The target is holocytochrome c-type synthase from Piroplasmida, an enzyme that attaches heme to cytochrome c. The sequence used here may cover only one domain.

Target sequence: MNSERPHINPDNLEQNYENAPIDEHSAALDLTRETSSIPRPNEPTNWMYPSPQQFYNALKLKHKDPGDPKYMKAAVFAHNRVNELTWDSILSWERWHPECKLPKLQRFVGKFSQLSPKARLKSIYMGRPFDRHDWYIDRCGETVRYIIDYYDDPKANDVLKVKIDARPALDSFTSFFDRLLFWIR

Starting binder, a helical miniprotein of 88 residues: MSKEERVGKIFRKFLGILSKEQREKYIDYGEKTPNPTMEDFVEFLVKELNLSEEQLKKFKEFLKFFGEEYGMEDFAEKFIENLEKKAQ

Computed backbone of the complex, before any changes:
């Protein structure tokens, strides 16, 4: 079974996820979507996570192995939890900016091509991330880029065994200063 | 150890030579000034935090290391120049 890294897609299921099965396995999958805690710009509702069927369909459309369909609900749960933890980490940085009461997620972009098995092992050995995302936050009209590194962490106290390192990109003096504040605490 | 962890470690060495009063002023500044410019922060460091020559030297060493690690040498040099100019 190919274990796919969880990812938030700001286009999450709006462009390429119809409520329709694409094969016999997809037809049997749950259609229920969970709402995230992550607000959208210019929309009254938060981002929606994929249903198990949509998640399966998305993996098949991207030419990836979704694994055994009976575990698709658990895969979606893991995907959703990683994204919620990532968002919580970003919000911890955003509390330095109380002038914006409700920062929102505009979009995110994955930065890594899928690592080969050898590269994945090397990443663990070298202490390097297996994936990286840019998340673009709408801070009440200002766009702030965050860098998210995902590491395998076999010692984590979470079933996901992933360490998430989110930090503002060094695109502005404000973000540099936020990093300096982070280190004093 | 990641780049971020290495850079943070060096910065915490600078923090370790600040007095208790200086650390409190720094935290208070951060809470009250969420979006400083470089010029604002330089003025804070020199005029309000009143860094000693040794503290300023350590902070400049951090800036050089930061610049090297992130490929931001021009930013670091400009920051150091502003510190030196304000401290005159």
């Amino acid at each position: 079974m190919n274990s796919e890294r969880p990812h938030i897609n700001p286009d999450n299921l709006e462009q390429n996820y119809e409520n329709a099965p694409i094969d016999e396995h997809s037809a049997a999958l749950d259609l229920t979507r969970e709402t995230s805690s992550i607000p959208r710009p210019n929309e009254p509702t938060n981002w929606m996570y994929p249903s198990p069927q949509q998640f399966y369909n998305a993996l098949k459309l991207k030419h990836k192995d979704p694994g055994d369909p009976k575990y698709m609900k658990a895969a979606v749960f893991a995907h959703n939890r990683v994204n919620e933890l990532t968002w919580d980490s970003i919000l911890s940085w955003e509390r330095w900016h109380p002038e914006c009461k409700l920062p929102k997620l505009q979009r995110f972009v994955g930065k890594f091509s899928q690592l080969s098995p050898k590269a994945r092992l090397k990443s663990i050995y070298m202490g390097r991330p297996f994936d990286r995302h840019d998340w673009y936050i709408d801070r009440c009209g200002e766009t702030v880029r965050y860098i998210i590194d995902y590491y395998d962490d076999p010692k984590a106290n979470d079933v996901l065994k992933v360490k998430i390192d989110a930090r503002p990109a060094l695109d502005s003096f404000t973000s540099f200063f936020d990093r300096l504040l982070f280190w004093i605490r | 150890m990641s780049k971020e962890e290495r850079v943070g470690k060096i910065f915490r060495k600078f923090l370790g030579i600040l007095s208790k009063e200086q650390r409190e002023k720094y935290i208070d500044y951060g809470e009250k000034t969420p979006n400083p410019t470089m010029e604002d922060f330089v003025e804070f460091l020199v005029k309000e935090l009143n860094l000693s020559e040794e503290q300023l030297k350590k902070f400049k060493e951090f800036l050089k290391f930061f610049g090297e690690e992130y490929g931001m040498e021009d930013f670091a040099e400009k920051f150091i120049e502003n510190l030196e100019k304000k401290a005159q």

The site centers on a hydrophobic, helical stretch of the target that presents Phe173, Phe176, Phe177, Leu180, Leu181, Trp183 and Ile184, with Leu170 in a nearby loop. Polar and charged residues border it, including His97, Glu99, Lys163, Asp165, Arg167, Thr174 and Arg179. Throughout, residues numbered 96 and above are the target's, and lower numbers are the binder's. All structures and binding effects described here are predicted, not measured.

## Trial 1: Asn35 to His

By the model's reckoning, the Asn35 to His variant binds more weakly than the starting design. The binder's Asn35 sits in a loop and hydrogen-bonds to the target's Glu99 and Thr174. His keeps the bond to Glu99 and rests against that residue and His97, but loses Thr174. The compact amide probably bridges these partners better than a ring can. Asn stays.

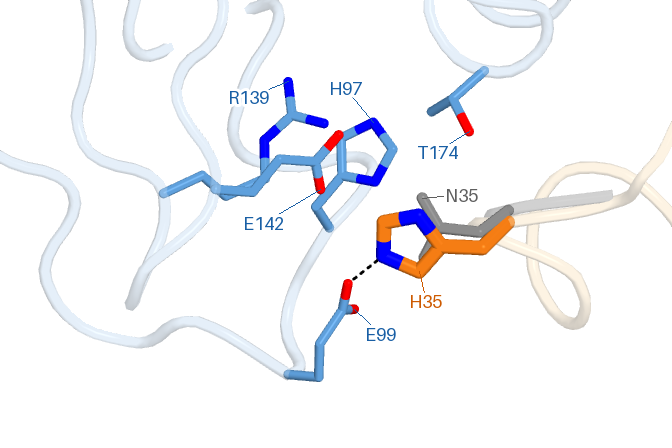
Asn35 to His near the target's His97, Glu99 and Thr174, with the old side chain in gray, the new one in orange and target residues in blue. Dashes in these pictures mark polar contacts in a single prediction; only those that persist from model to model count as bonds in the text.

## Trial 2: Leu63 to Phe

Leu63 to Phe probably makes a much worse binder, going by the prediction. Leu63, in helix 4, only grazes the target's Phe176, whereas Phe packs against it. However, the neighboring Phe62 loses Leu180 and Trp183, and Tyr70 loses its hydrogen bond to Arg179. The added bulk seems to shift helix 4, costing more than the new contact returns. The edit is dropped.

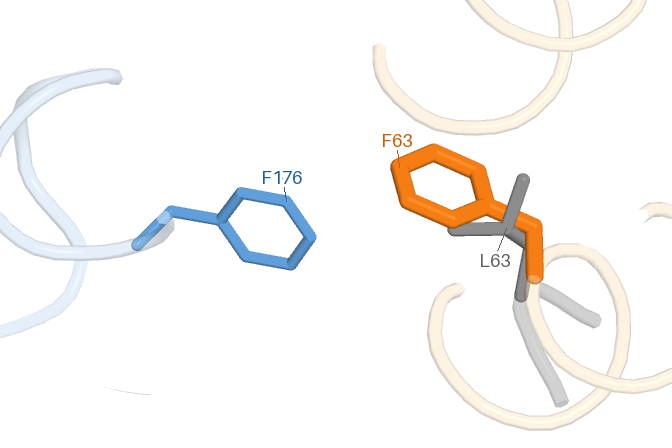
Leu63 to Phe beside the target's Phe176.

## Trial 3: Phe75 to Lys

Phe75 to Lys may leave the binder far less able to bind, according to the model. Phe75, in helix 5, lies against the target's Phe173 and Phe176. With Lys, the binder cannot be placed reliably, so the new contacts are unknown. Putting a charge into this aromatic cluster is likely costly. The starting design stands.

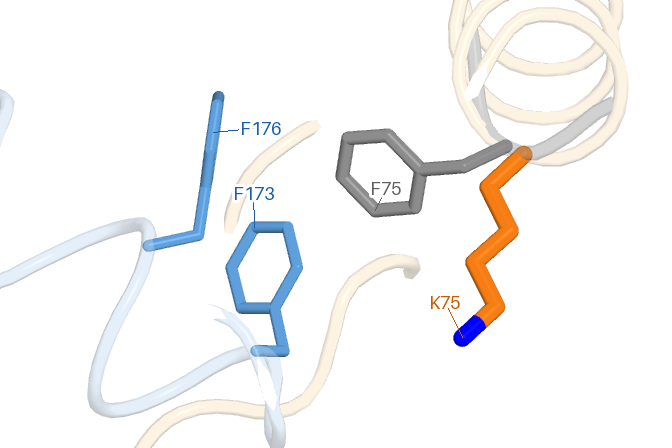
Phe75 to Lys, with the variant laid onto the earlier design's pose by the target's Phe173 and Phe176.

## Trial 4: Tyr26 to Phe

After Tyr26 to Phe, the binder is predicted to bind tighter. Tyr26, in helix 2, touches the target's Ile184, and Phe reaches Leu181 as well. Shedding the hydroxyl plausibly lets the ring settle among these nonpolar side chains. The gain comes even though the binder's Glu5 loses its salt bridge to Lys163. This variant becomes the best design so far.

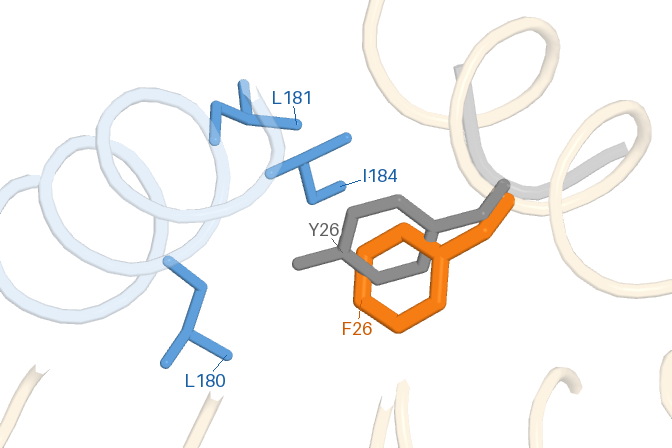
Tyr26 to Phe near the target's Leu180, Leu181 and Ile184.

## Trial 5: Met38 to Ile

The model says Met38 to Ile weakens the interface. Both side chains pack from helix 3 onto the target's Phe173, so the contacts do not explain the decline. Flexible Met may fit the ring better than the stiffer, branched Ile. Met is retained.

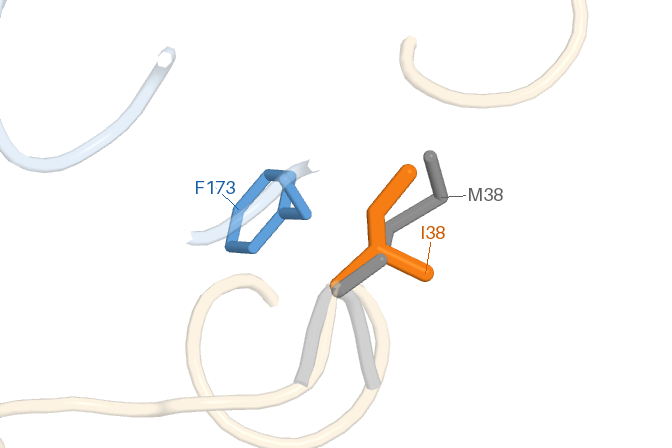
Met38 to Ile next to the target's Phe173.

## Trial 6: Phe79 to Trp

In silico, Phe79 to Trp should lower affinity sharply. Phe79 sits a turn beyond Phe75 in helix 5 and also contacts the target's Phe173 and Phe176. The Trp variant yields no dependable bound arrangement. Since Trp is still aromatic, its larger size is the likely problem. The edit is set aside.

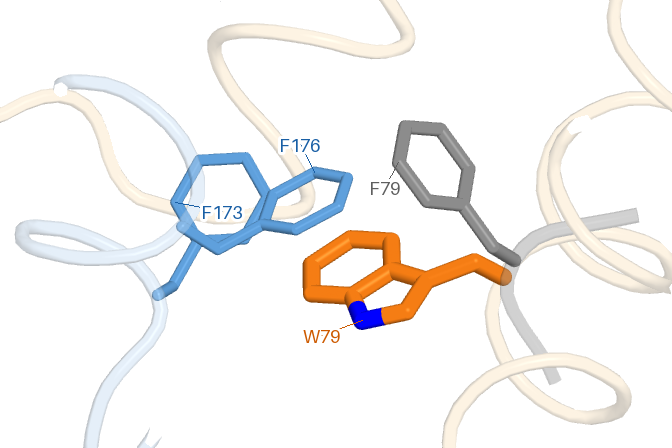
Phe79 to Trp with the target's Phe173 and Phe176.

## Trial 7: Glu4 to Gln and Tyr29 to Lys

With Glu4 to Gln and Tyr29 to Lys, the model rates the variant a weaker binder than the best design so far. Glu4, in helix 1, forms a salt bridge with the target's Arg167 but lies near the like-charged Asp165. Gln packs against Arg167 and Trp183, giving up both the repulsion and the bridge. In helix 2, Tyr29 rests on Phe177, which Lys hardly reaches. Either the lost bridge or the lost ring packing could be responsible, and neither edit is kept.

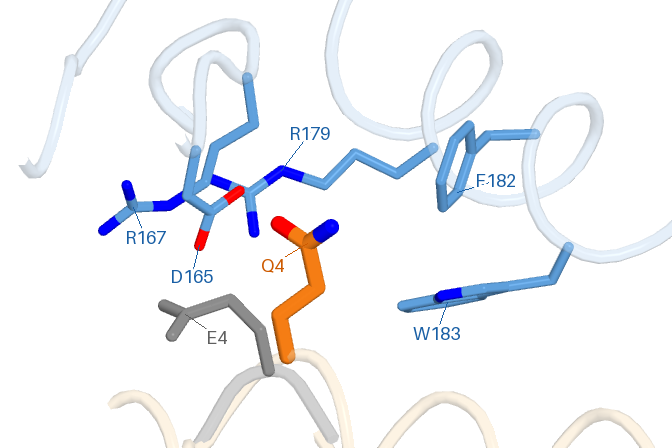
Glu4 to Gln near the target's Asp165, Arg167 and Trp183.

## Trial 8: Phe79 to Leu

Phe79 to Leu is probably neutral for predicted binding. Leu holds on to the target's Phe176 but lets go of Phe173, while the binder's Pro34 picks up His97. Taken with the Trp result, this suggests that position 79 accepts a somewhat smaller hydrophobic residue but not a larger one. With no clear gain, Phe stays.

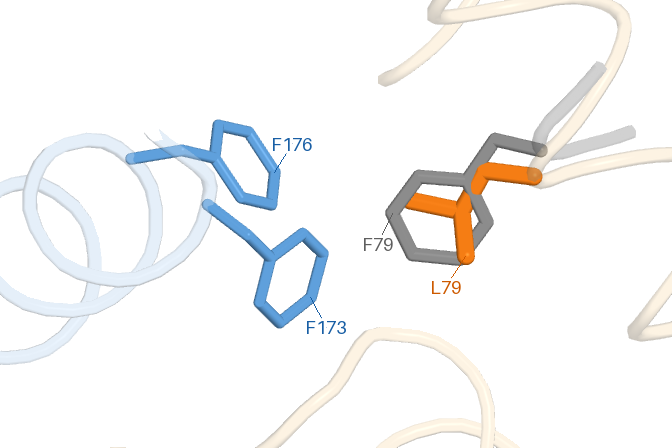
Phe79 to Leu by the target's Phe173 and Phe176.

## Trial 9: Phe41 to Tyr

The prediction is that Phe41 to Tyr may render the binder far less potent. Phe41, in helix 3, nestles among the target's Phe173, Phe177 and Leu180. With Tyr, the binder's position becomes uncertain. The hydroxyl probably finds neither room nor a hydrogen-bond partner in this nonpolar setting. The best design so far is unchanged.

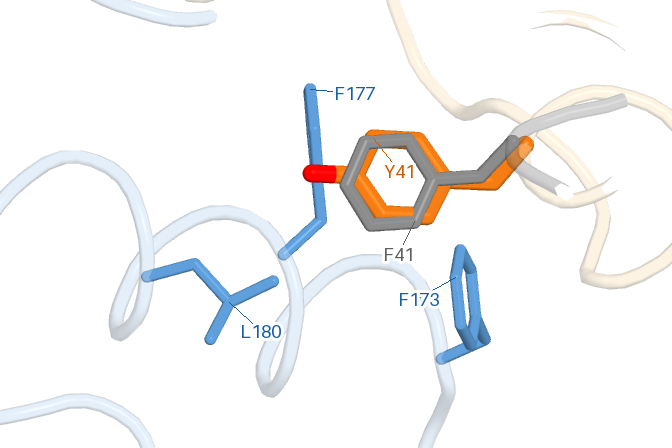
Phe41 to Tyr with the target's Phe173, Phe177 and Leu180.

## Trial 10: Glu4 to Tyr

After Glu4 to Tyr, the modelled binder likely binds more loosely. Tyr lies against the target's Arg167 and Trp183 but cannot form the salt bridge that Glu does. The binder's Arg12 also loses a hydrogen bond to the backbone of Trp183. Extra packing appears to be a poor substitute for negative charge here, and Glu remains.

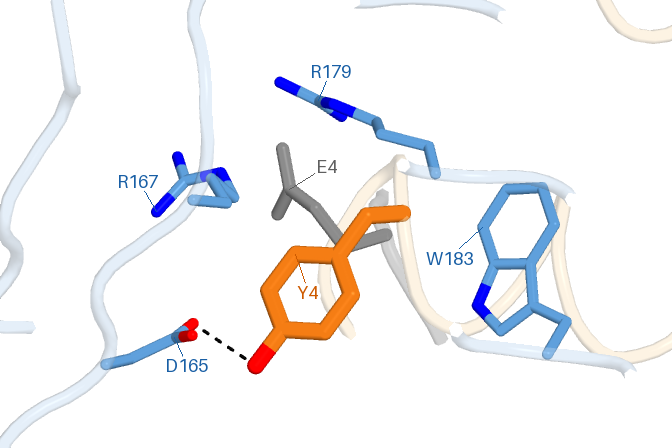
Glu4 to Tyr near the target's Asp165, Arg167 and Trp183.

## Trial 11: Glu4 to Arg and Met72 to Gln

For Glu4 to Arg with Met72 to Gln, the model reports a greatly weakened interface. Arg4 pairs with the target's Asp165 and touches Trp183, but now faces the like charge of Arg167. Met72, in a loop, packs on Leu170, which the polar Gln only brushes. Elsewhere, Phe11 gains Ile184 and Arg12 loses its backbone bond to Trp183. The reversed charge and the lost hydrophobic contact may both matter, and their shares cannot be separated. Both edits are discarded.

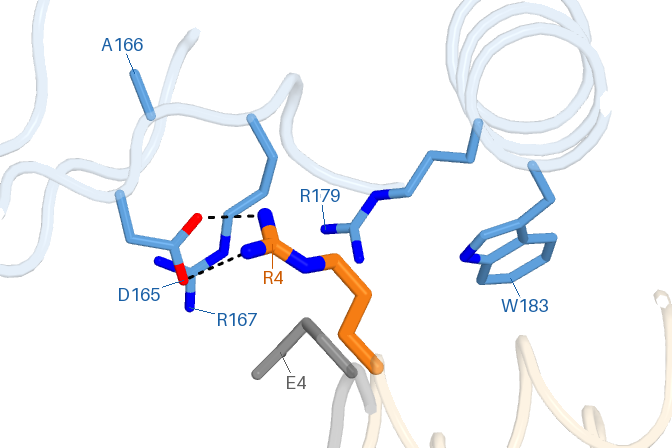
Glu4 to Arg near the target's Asp165, Arg167 and Trp183.

## Trial 12: Glu31 to Arg

In silico, Glu31 to Arg should leave affinity about the same. Either side chain, extending from helix 2, makes only glancing contact with the target's Trp96. The position seems too peripheral for its charge to matter much. The edit is not carried forward.

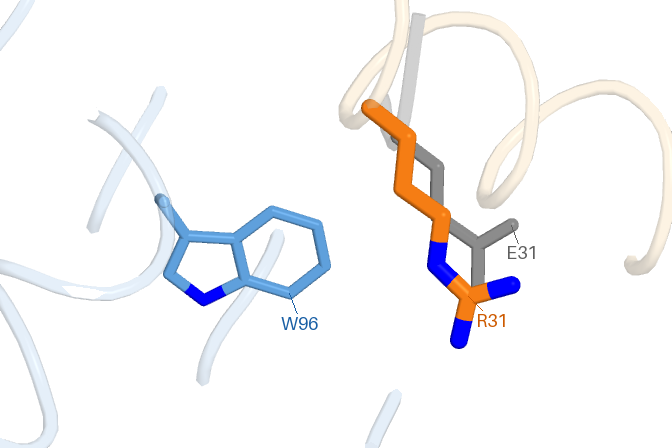
Glu31 to Arg near the target's Trp96.

## Trial 13: Glu4 to Asp and Leu15 to Val

Glu4 to Asp with Leu15 to Val gives, by the model's estimate, a stronger binder than the best design so far. Asp4 remains near the target's Asp165, but forms salt bridges with Arg179 as well as Arg167. Val15, also in helix 1, keeps the contact that Leu makes with Ile184. Phe11 gains Ile184, and Phe26 gains Phe177 and Leu180. The shorter side chains may let helices 1 and 2 sit closer to the target, though neither edit is tested alone. Both are carried forward.

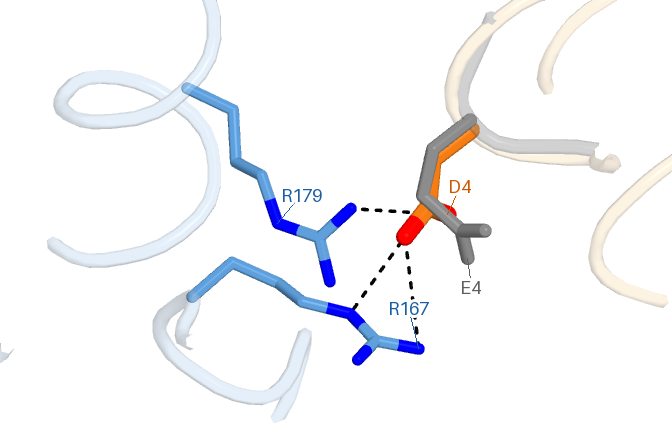
Glu4 to Asp with the target's Arg167 and Arg179.

## Trial 14: Ile27 to Met and Phe66 to Tyr

Ile27 to Met with Phe66 to Tyr is expected to make a much poorer binder. In helix 2, Met27 contacts the target's Ile184 as Ile does. In helix 4, Phe66 packs on Leu170 and Phe176, whereas Tyr keeps only Phe176. Leu63 gains Phe176, but Phe26 loses Phe177, and the hydrogen bonds from Asn35 to Thr174 and Tyr70 to Arg179 disappear. A poorly accommodated hydroxyl could unsettle the interface this way, although Met27 may contribute. Neither edit is adopted.

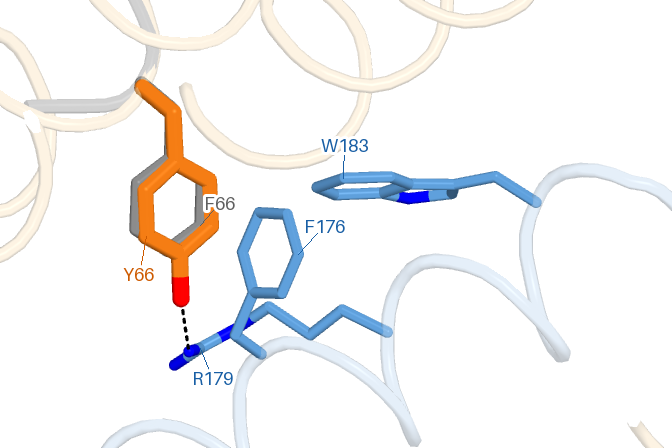
Phe66 to Tyr near the target's Phe176, Arg179 and Trp183, with the old binder laid onto the new pose.

## Trial 15: Arg12 to Tyr and Met38 to Ala

Together, Arg12 to Tyr and Met38 to Ala may make the binder far less potent, the model suggests. Arg12, in helix 1, packs on the target's Trp183 and hydrogen-bonds to its backbone, while Tyr makes no lasting contact. Ala38 still touches Phe173, with much less side chain to offer than Met. Ile27 moves from Ile184 to Arg185, Pro36 loses Phe173, and Tyr70 loses its bond to Arg179. Either edit could account for the loosening, and both are dropped.

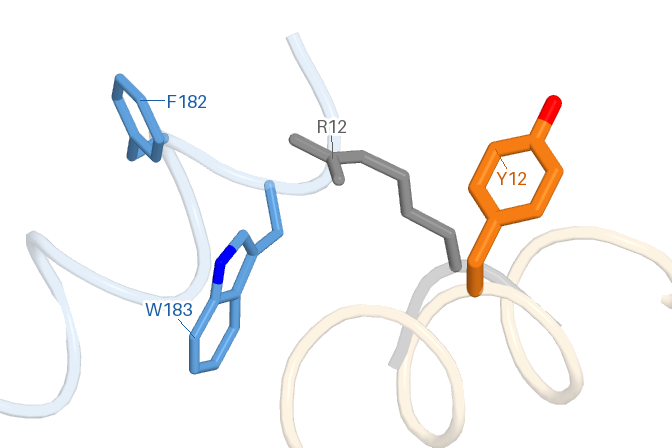
Arg12 to Tyr near the target's Phe182 and Trp183.

## The final design

The best design overall comes from trial 13 and carries Glu4 to Asp, Leu15 to Val and Tyr26 to Phe. It is predicted to bind far better than the starting design, and its interface is modelled with confidence.

Final sequence: MSKDERVGKIFRKFVGILSKEQREKFIDYGEKTPNPTMEDFVEFLVKELNLSEEQLKKFKEFLKFFGEEYGMEDFAEKFIENLEKKAQ

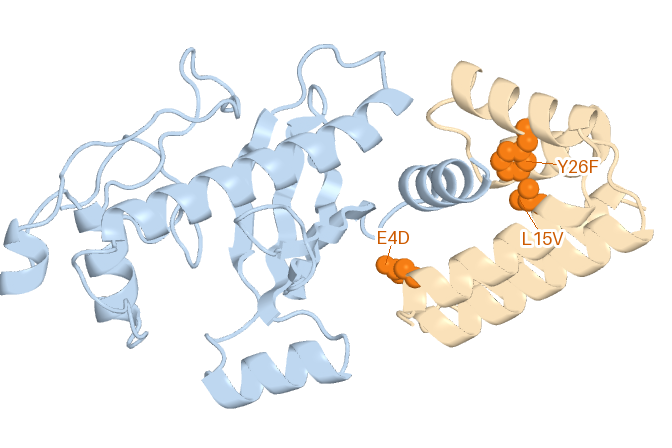
The final complex, with the target in pale blue, the binder in pale orange and the side chains that differ from the start as orange spheres.

## What this target wants

The predictions favor close-fitting hydrophobic cover over the target's aromatic helix. The binder's Phe41, Phe62, Phe66, Phe75 and Phe79, with Pro36 and Tyr29, surround Phe173, Phe176, Phe177 and Leu180. Phe11, Val15, Phe26 and Ile27 gather around Ile184, while Met72 and Tyr70 cover Leu170. Phe is preferred over Tyr at 26 and 41, and possibly at 66. Met is preferred over Ile at 38, and position 79 takes either Phe or Leu.

At the rim, the predictions favor an acid at position 4, where Asp reaches both Arg167 and Arg179. They also favor keeping the hydrogen bonds from Asn35 to Glu99 and Thr174, from Arg12 to the Trp183 backbone, and from Tyr70 to Arg179.

They argue against a charge at 75, a hydroxyl at 41, extra bulk at 63 or 79, and removing the negative charge at 4. A new contact appears to be worth little if it displaces those already in place.